Designing a minibinder against an RlpA-like barrel domain

The target is the RlpA-like protein double-psi beta-barrel domain-containing protein from Bdelloidea.

Target sequence: MFVSDLGGTFQGDATHYSVSAGYTACGTMHKDSEYVAALNDAQFDPYTPNGNPDLNRLCNKLIKVIGPKGSATVKVVDRCPGCQYGDLDLSQAAFQVAIGDLSIGRARISWSWL

Starting binder sequence: DFELMKRRSYKISEVIRYIEREFKLSPDSEEYKILEKLRKMQKEIQKGLPKGKVEKKDLEKLKKELEKLAAKMDEKRRKELENLIKKI

Predicted structure:
């Protein structure tokens, strides 16, 4: 179904990580101050051609994340292994905008493709 | 080739993040100290890749260190890690 590819609103947990630690699944380097995210592998992997995640069509797509503190528009650049369906691993900057202090660690969010 | 090396390096990063997220290792444990060593080694690999300073043997060394960490886990976790490491 075409609508289910990039349609709908999802719920899950958001965590944070240091995206600057290395190349992302999409093959790019980012600063922790950028608004980017790693998408759970259940939603990311179906679009990964031949095991080459940098060719995934979801790479560089924008999502709007709504958390308890606010919202952030972030770019999908990475894959989160071990995340559950609906989960995101946010850059530290994006987490701070949508959720708050990094010491919170994990919080419920909703998000949708833009 | 650079693209293959980059993809292998990314897979190593994924395994490390999987361990961090799922295994909840105590900061005092030997396993946690090995994981920290792996993170540092991987960071240097990622830094060296765009400079052409990473060889296949550097990634094999990291893969071997991941196998050593897996061997210290209980049977269930070890088998999970072995399956992930195989894909590197």
């Amino acid at each position: 179904m075409f609508v289910s590819d990039l349609g709908g609103t999802f719920q899950g947990d958001a965590t944070h990580y240091s995206v600057s630690a290395g190349y992302t699944a999409c093959g790019t380097m980012h600063k922790d101050s950028e608004y980017v995210a790693a998408l759970n592998d259940a939603q990311f992997d179906p679009y990964t051609p031949n095991g080459n995640p940098d060719l995934n069509r979801l790479c560089n797509k924008l999502i709007k994340v709504i958390g308890p503190k606010g919202s952030a528009t972030v770019k999908v650049v990475d894959r989160c292994p071990g995340c559950q369906y609906g989960d995101l691993d946010l850059s530290q900057a994006a987490f701070q905008v949508a959720i708050g202090d990094l010491s919170i660690g994990r919080a419920r969010i909703s998000w949708s493709w833009l | 080739d650079f693209e293959l090396m980059k993809r292998r390096s990314y897979k190593i990063s994924e395994v490390i993040r999987y361990i961090e997220r799922e295994f909840k290792l105590s900061p005092d444990s030997e396993e946690y100290k090995i994981l920290e060593k792996l993170r540092k080694m991987q960071k240097e690999i990622q830094k060296g890749l765009p400079k052409g300073k990473v060889e296949k043997k550097d990634l094999e060394k990291l893969k071997k260190e991941l196998e050593k960490l897996a061997a210290k886990m209980d049977e269930k976790r070890r088998k999970e890690l072995e399956n992930l490491i195989k894909k590197i």

All structures and binding changes here are computed predictions, not laboratory measurements.

Trial 1 is E22→K + Q46→I. Binder E22, in helix 1, grazes target G82, while Q46, in helix 2, packs on target G22 and Y23 and hydrogen-bonds to the Y23 backbone. Is this an improvement or a regression over the starting design?

Prediction: An improvement, and it becomes the baseline. K22 still only grazes G82, and I46 rests on G22 without the hydrogen bond. A nonpolar side chain may suit this loop, but the trial cannot separate the two mutations.

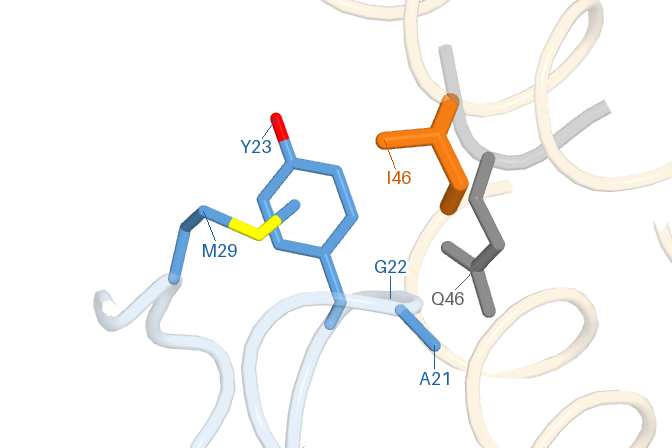
Q46→I beside target A21, G22, Y23 and M29, with the old side chain gray, the new one orange and target residues blue. Only one of the repeated predictions is pictured each time, with dashes for its possible hydrogen bonds; only those that persist from model to model count as bonds in the text.

Trial 2 is E20→R + R21→M, in helix 1. E20 has no steady contact. R21 hydrogen-bonds to target T15 and packs on C80, close to the like-charged R106. Is this variant a stronger binder?

Prediction: Yes, stronger, and both mutations are kept. R20 forms a salt bridge with target D89, and M21 packs on T15, C80, G82 and C83. Gaining a charge pair and removing a repulsion could both help, even though binder R7 loses its bridge to target D54.

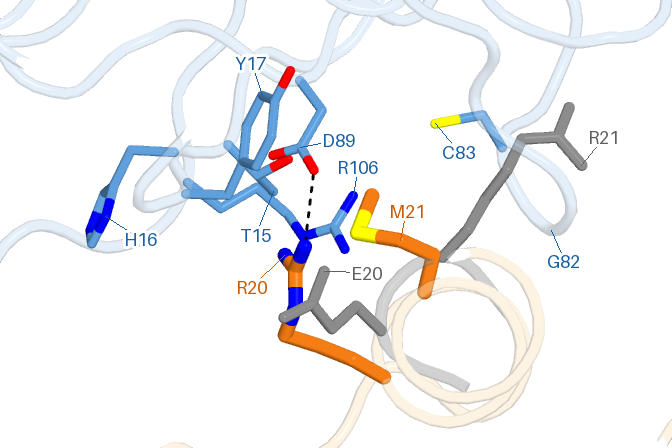
E20→R + R21→M near target T15, C83, D89 and R106, with the old binder laid onto the new pose.

Trial 3 is I46→Q. In the current baseline, I46 packs on target Y23 and M29. What happens to binding?

Prediction: It likely drops sharply, so I46 stays. Glutamine regains the Y23 backbone hydrogen bond but leaves M29, and binder R39 and K43 lose their contacts with target S18, S20 and A21. Nonpolar packing seems worth more here than that bond.

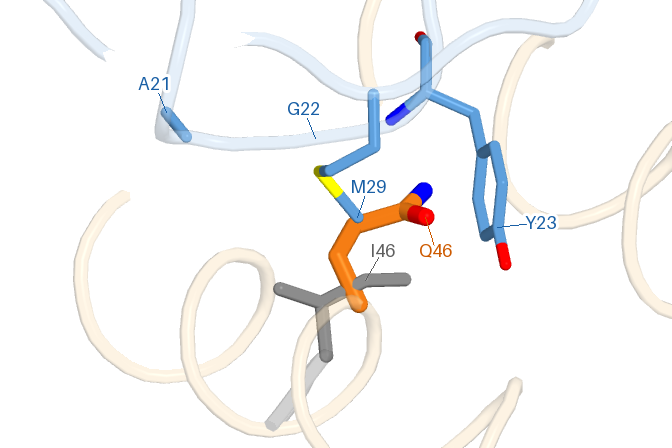
I46→Q beside target G22, Y23 and M29.

Trial 4 is S9→T + I46→M. S9, in helix 1, has no steady contact, and I46 lies against target Y23 and M29. Does this improve on the baseline or fall behind it?

Prediction: It falls behind, and neither mutation is kept. T9 makes no steady contact, and M46 covers G22, Y23 and M29, while binder R39 leaves target A21. The contacts do not show which mutation is responsible.

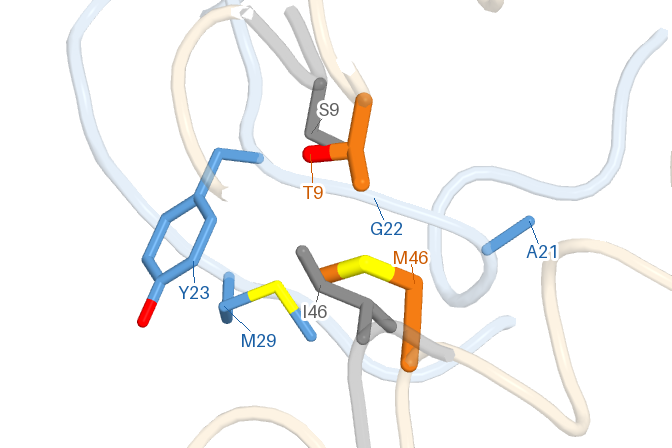
S9→T + I46→M, with target G22, Y23 and M29.

Trial 5 is E14→F. E14, in helix 1, forms a salt bridge with target R79 and packs on P81. Does the variant bind more strongly?

Prediction: No, it is much weaker, and E14 stays. Phenylalanine packs on R79 and P81 but cannot pair with the charge, and the bridge from binder R20 to target D89 also disappears. R79 apparently favors an acidic partner.

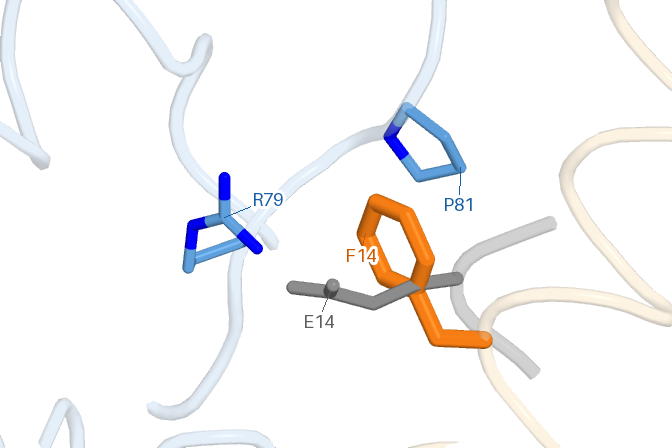
E14→F beside target R79 and P81.

Trial 6 is R39→H. R39, in helix 2, hydrogen-bonds to the backbone of target S18 and packs on A21. What becomes of binding?

Prediction: It likely falls steeply, so R39 remains. Histidine only brushes S18 and A21, probably because it lacks arginine's reach.

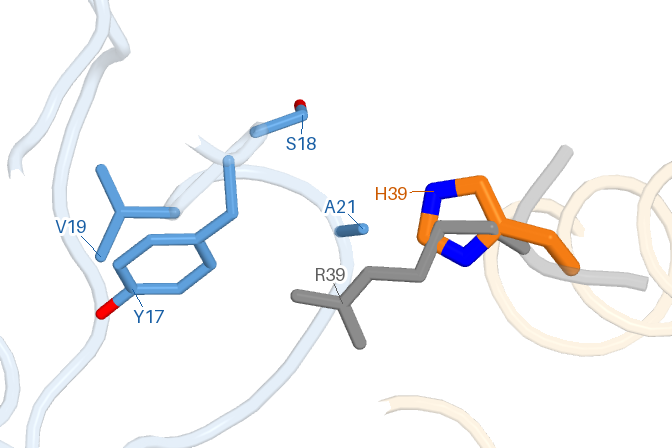
R39→H near target S18 and A21.

Trial 7 is E30→P + I46→M. E30, in helix 2, has no steady contact, and I46 packs on target Y23 and M29. Is this an improvement or a regression?

Prediction: An improvement, and both mutations join the baseline. P30 stays off the target, and M46 packs on Y23. Proline might steady the beginning of its helix, but neither mutation is isolated. Since M46 also appears in trial 4, its companion mutation seems to matter.

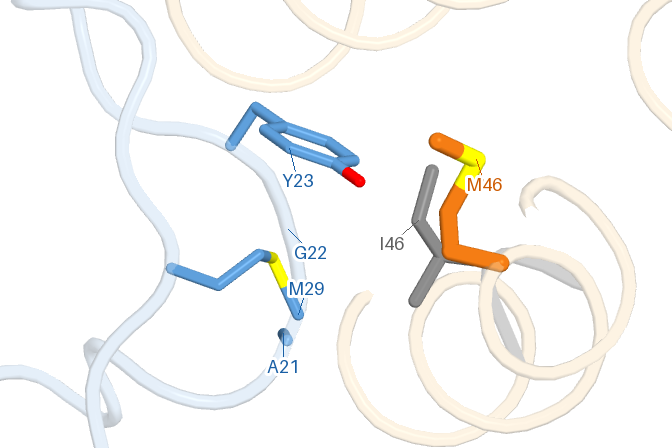
I46→M beside target G22, Y23 and M29.

Trial 8 is S9→T + R77→K. Neither S9 nor R77, in helix 4, touches the target steadily. Is this variant a stronger binder?

Prediction: No, it is weaker, and the baseline stands. Neither new residue gains a steady contact, and the interface offers no clear explanation.

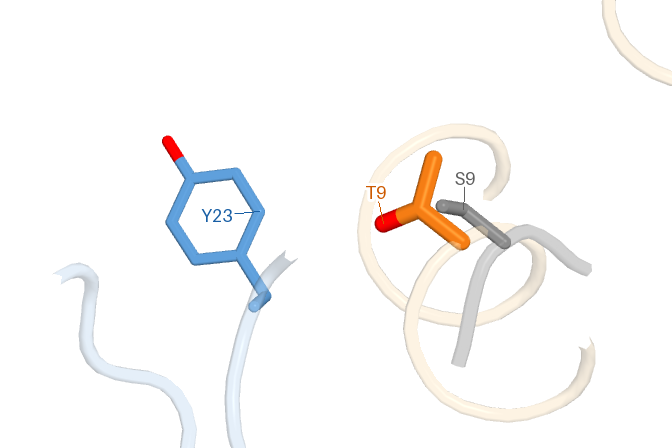
S9→T near target Y23.

Trial 9 is M21→R. M21 packs on target T15, C80, G82 and C83. What happens to binding?

Prediction: It likely goes down, so M21 stays. Arginine keeps that packing and adds hydrogen bonds to T15 and the D13 backbone, plus a salt bridge with D87. Yet it brings positive charge back near target R106. That repulsion, or the cost of partly burying a charge, may outweigh the added contacts.

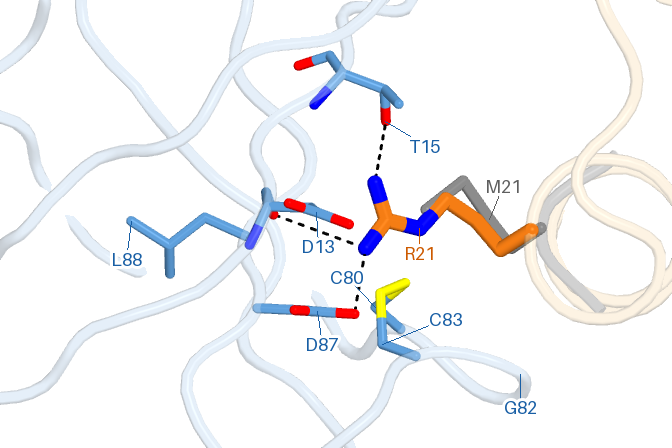
M21→R among target D13, T15, C80, C83 and D87.

Trial 10 is S9→T + K53→G. Both S9 and the loop residue K53 lack steady target contacts. Is this a step forward or back?

Prediction: A step back, and both are dropped. T9 grazes target Y23, and G53 has no steady partner. Glycine could loosen the loop, but threonine may equally be the cause.

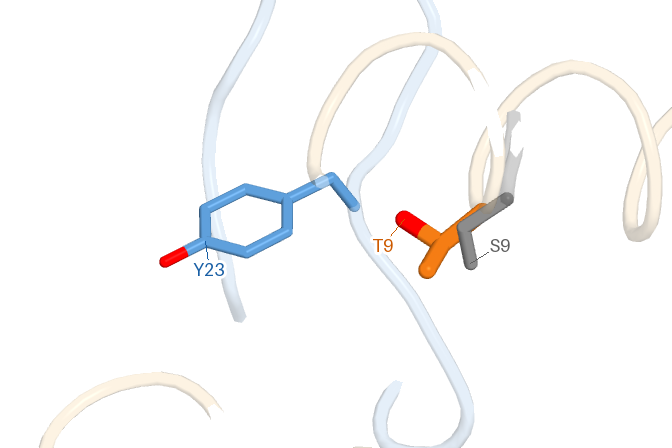
S9→T next to target Y23.

Trial 11 is K22→N. Binder K22 only skims target G82. Does the variant bind more strongly?

Prediction: Yes, and N22 enters the baseline. It too only skims G82, so the effect is probably indirect. Binder S9 now hydrogen-bonds to the target Y23 backbone, and R17 gains packing on target A38 and D89, while R39 and K43 give up contacts. A small shift in pose may explain the gain.

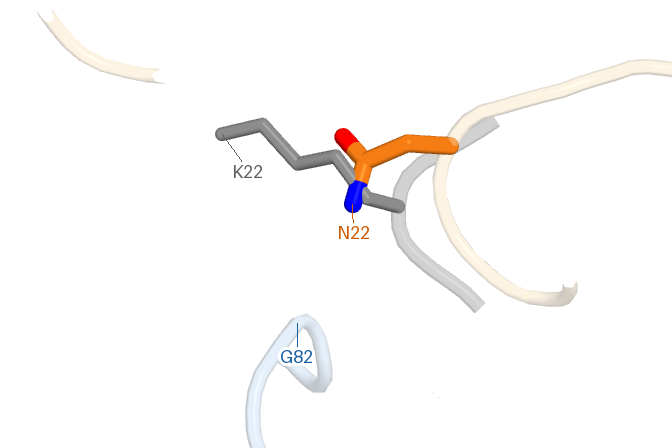
K22→N beside target G82.

Trial 12 is S9→M + L49→Y. S9 hydrogen-bonds to the backbone of target Y23, and L49, in a binder loop, packs on the same residue. What becomes of binding?

Prediction: It likely drops sharply, and neither is kept. M9 trades the hydrogen bond for packing, while Y49 hydrogen-bonds to Y23 and packs on Y23 and M29. Binder R17 leaves target A38 and D89, and Y18 leaves G82, suggesting that added bulk displaces helix 1.

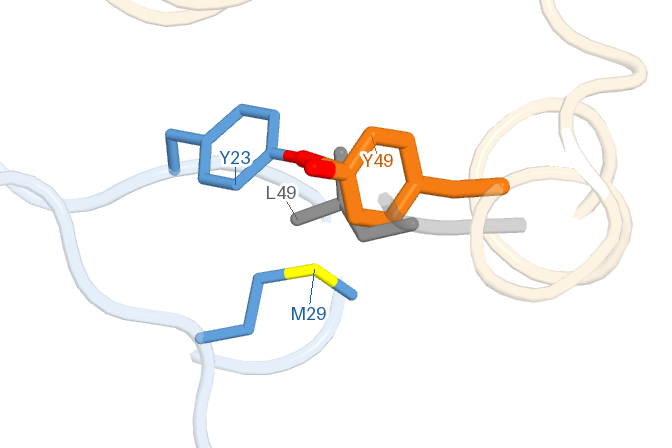
L49→Y beside target Y23 and M29, with the old binder laid onto the new pose.

Trial 13 is S9→T + A71→K. S9 bonds to the target Y23 backbone, and A71, in helix 3, has no steady contact. Is this an improvement or a regression?

Prediction: A large regression, leaving the baseline unchanged. K71 stays off the target, T9 loses the hydrogen bond, and binder R17 again leaves target A38 and D89. The disturbance seems to center on helix 1.

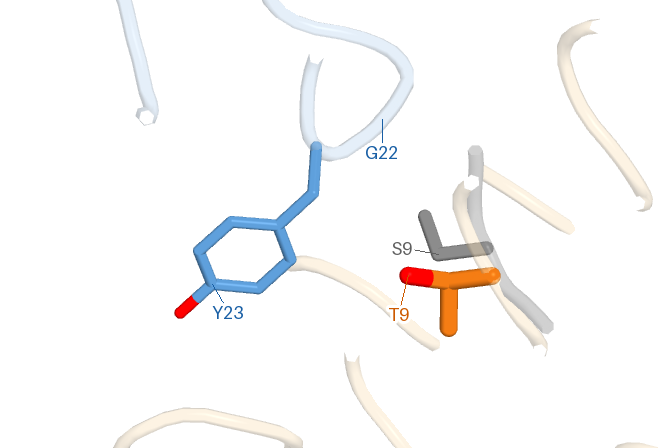
S9→T near target G22 and Y23.

Trial 14 is S9→T alone, again replacing the serine bonded to the target Y23 backbone. Is this variant a stronger binder?

Prediction: No, it is far weaker, and S9 stays. T9 merely brushes Y23, and binder R17 loses target A38. Threonine's extra methyl may make the hydrogen bond harder to form. This mutation could account for trial 13 by itself, and may contribute to the earlier losses that include it.

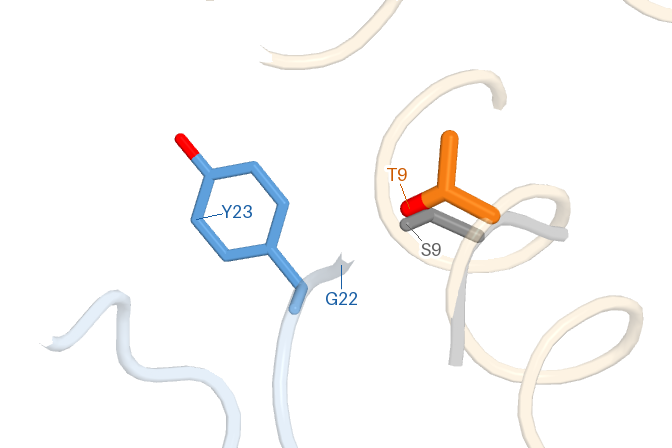
S9→T beside target G22 and Y23.

Trial 15 is S9→T + M41→I. S9 holds the target Y23 backbone, and M41, in helix 2, has no steady contact. What happens to binding?

Prediction: It likely stays put, and the baseline is retained. I41 remains off the target, but this time T9 keeps the hydrogen bond. Threonine therefore seems tolerable when that bond survives, though the contacts do not explain how I41 might help.

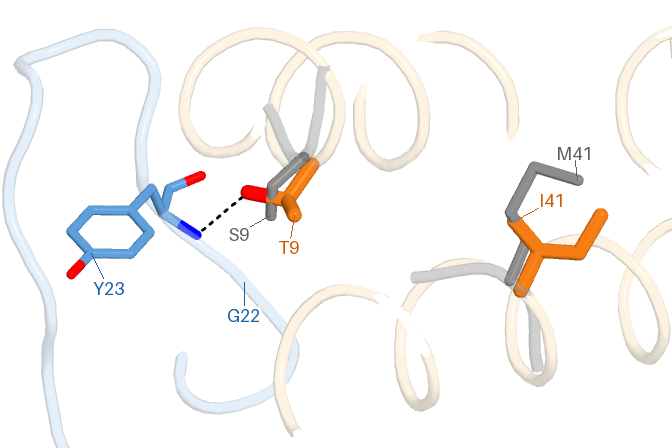
S9→T + M41→I, with target G22 and Y23.

Trial 16 is R20→L + Q42→A. R20 bridges to target D89 and hydrogen-bonds to the H16 backbone, while Q42, in helix 2, packs on target A21. Does this improve on the baseline or fall behind it?

Prediction: It falls far behind and is discarded. The complex cannot be modelled reliably, so the new contacts are unknown. Leucine can make neither of arginine's polar interactions, a plausible cause, but shortening Q42 may also cost.

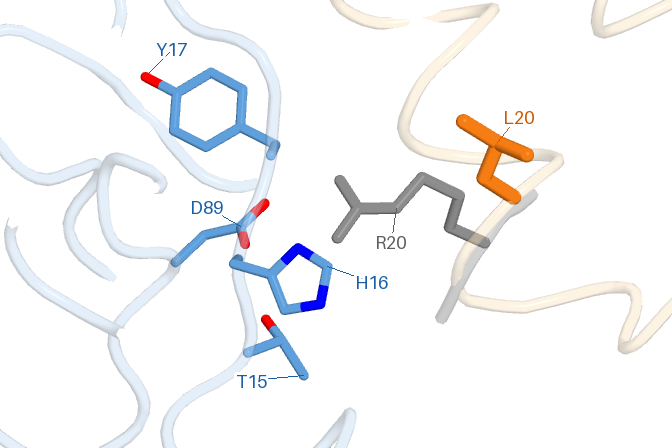
R20→L near target T15, H16, Y17 and D89.

Trial 17 is E67→L + A71→K. Both sit in helix 3, without steady target contacts. Is this variant a stronger binder?

Prediction: No, it binds about as well, and neither is adopted. Both new side chains stay off the interface, which probably explains the tolerance.

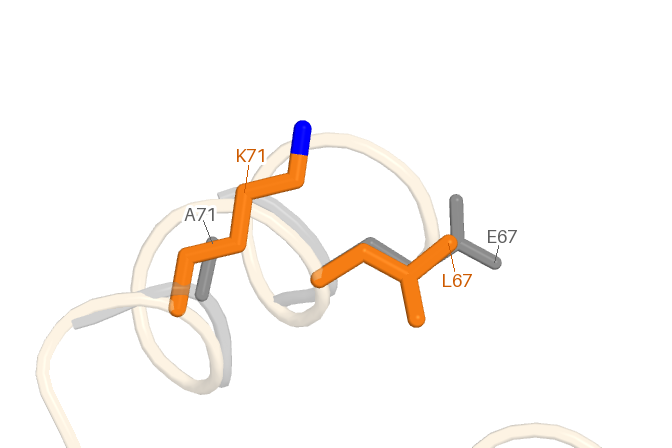
E67→L + A71→K, with no target residue near enough to draw.

The best design overall comes from trial 11. It carries E20→R + R21→M + E22→N + E30→P + Q46→M, has a confidently modelled interface, and is predicted to bind far better than the start.

Final binder sequence: DFELMKRRSYKISEVIRYIRMNFKLSPDSPEYKILEKLRKMQKEIMKGLPKGKVEKKDLEKLKKELEKLAAKMDEKRRKELENLIKKI

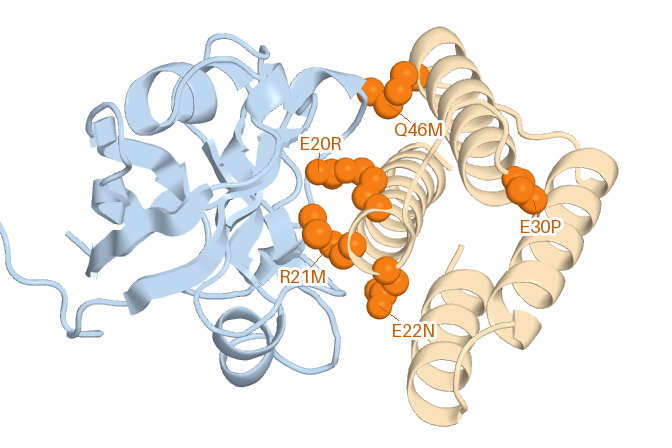
The whole final complex, with the target pale blue, the binder pale orange and side chains that differ from the start as orange spheres.

So what does this target want? The predictions favor a helix 1 that complements its charges: acidic E14 against target R79, R17 against D78 and D89, and R20 against D89 and the H16 backbone. They favor uncharged M21 on target T15, C80, G82 and C83, and asparagine over lysine at binder position 22. Binder Y10 on target T24, A25 and P53, and Y18 and L84 on P81, add packing, though these positions and R17 are never varied.

Around target Y23, the predictions favor a small hydrogen-bonding residue at binder position 9 and nonpolar side chains at 46, as in isoleucine or methionine, with K6 and L49 packing alongside and Q42 on target A21. Arginine fares better than histidine at 39, although it has no steady contact in the final model.

The changes to avoid, on these predictions, are breaking the salt bridges, placing positive charge near target R106, enlarging positions 9 and 49 together, and losing the hydrogen bond from position 9 to the Y23 backbone.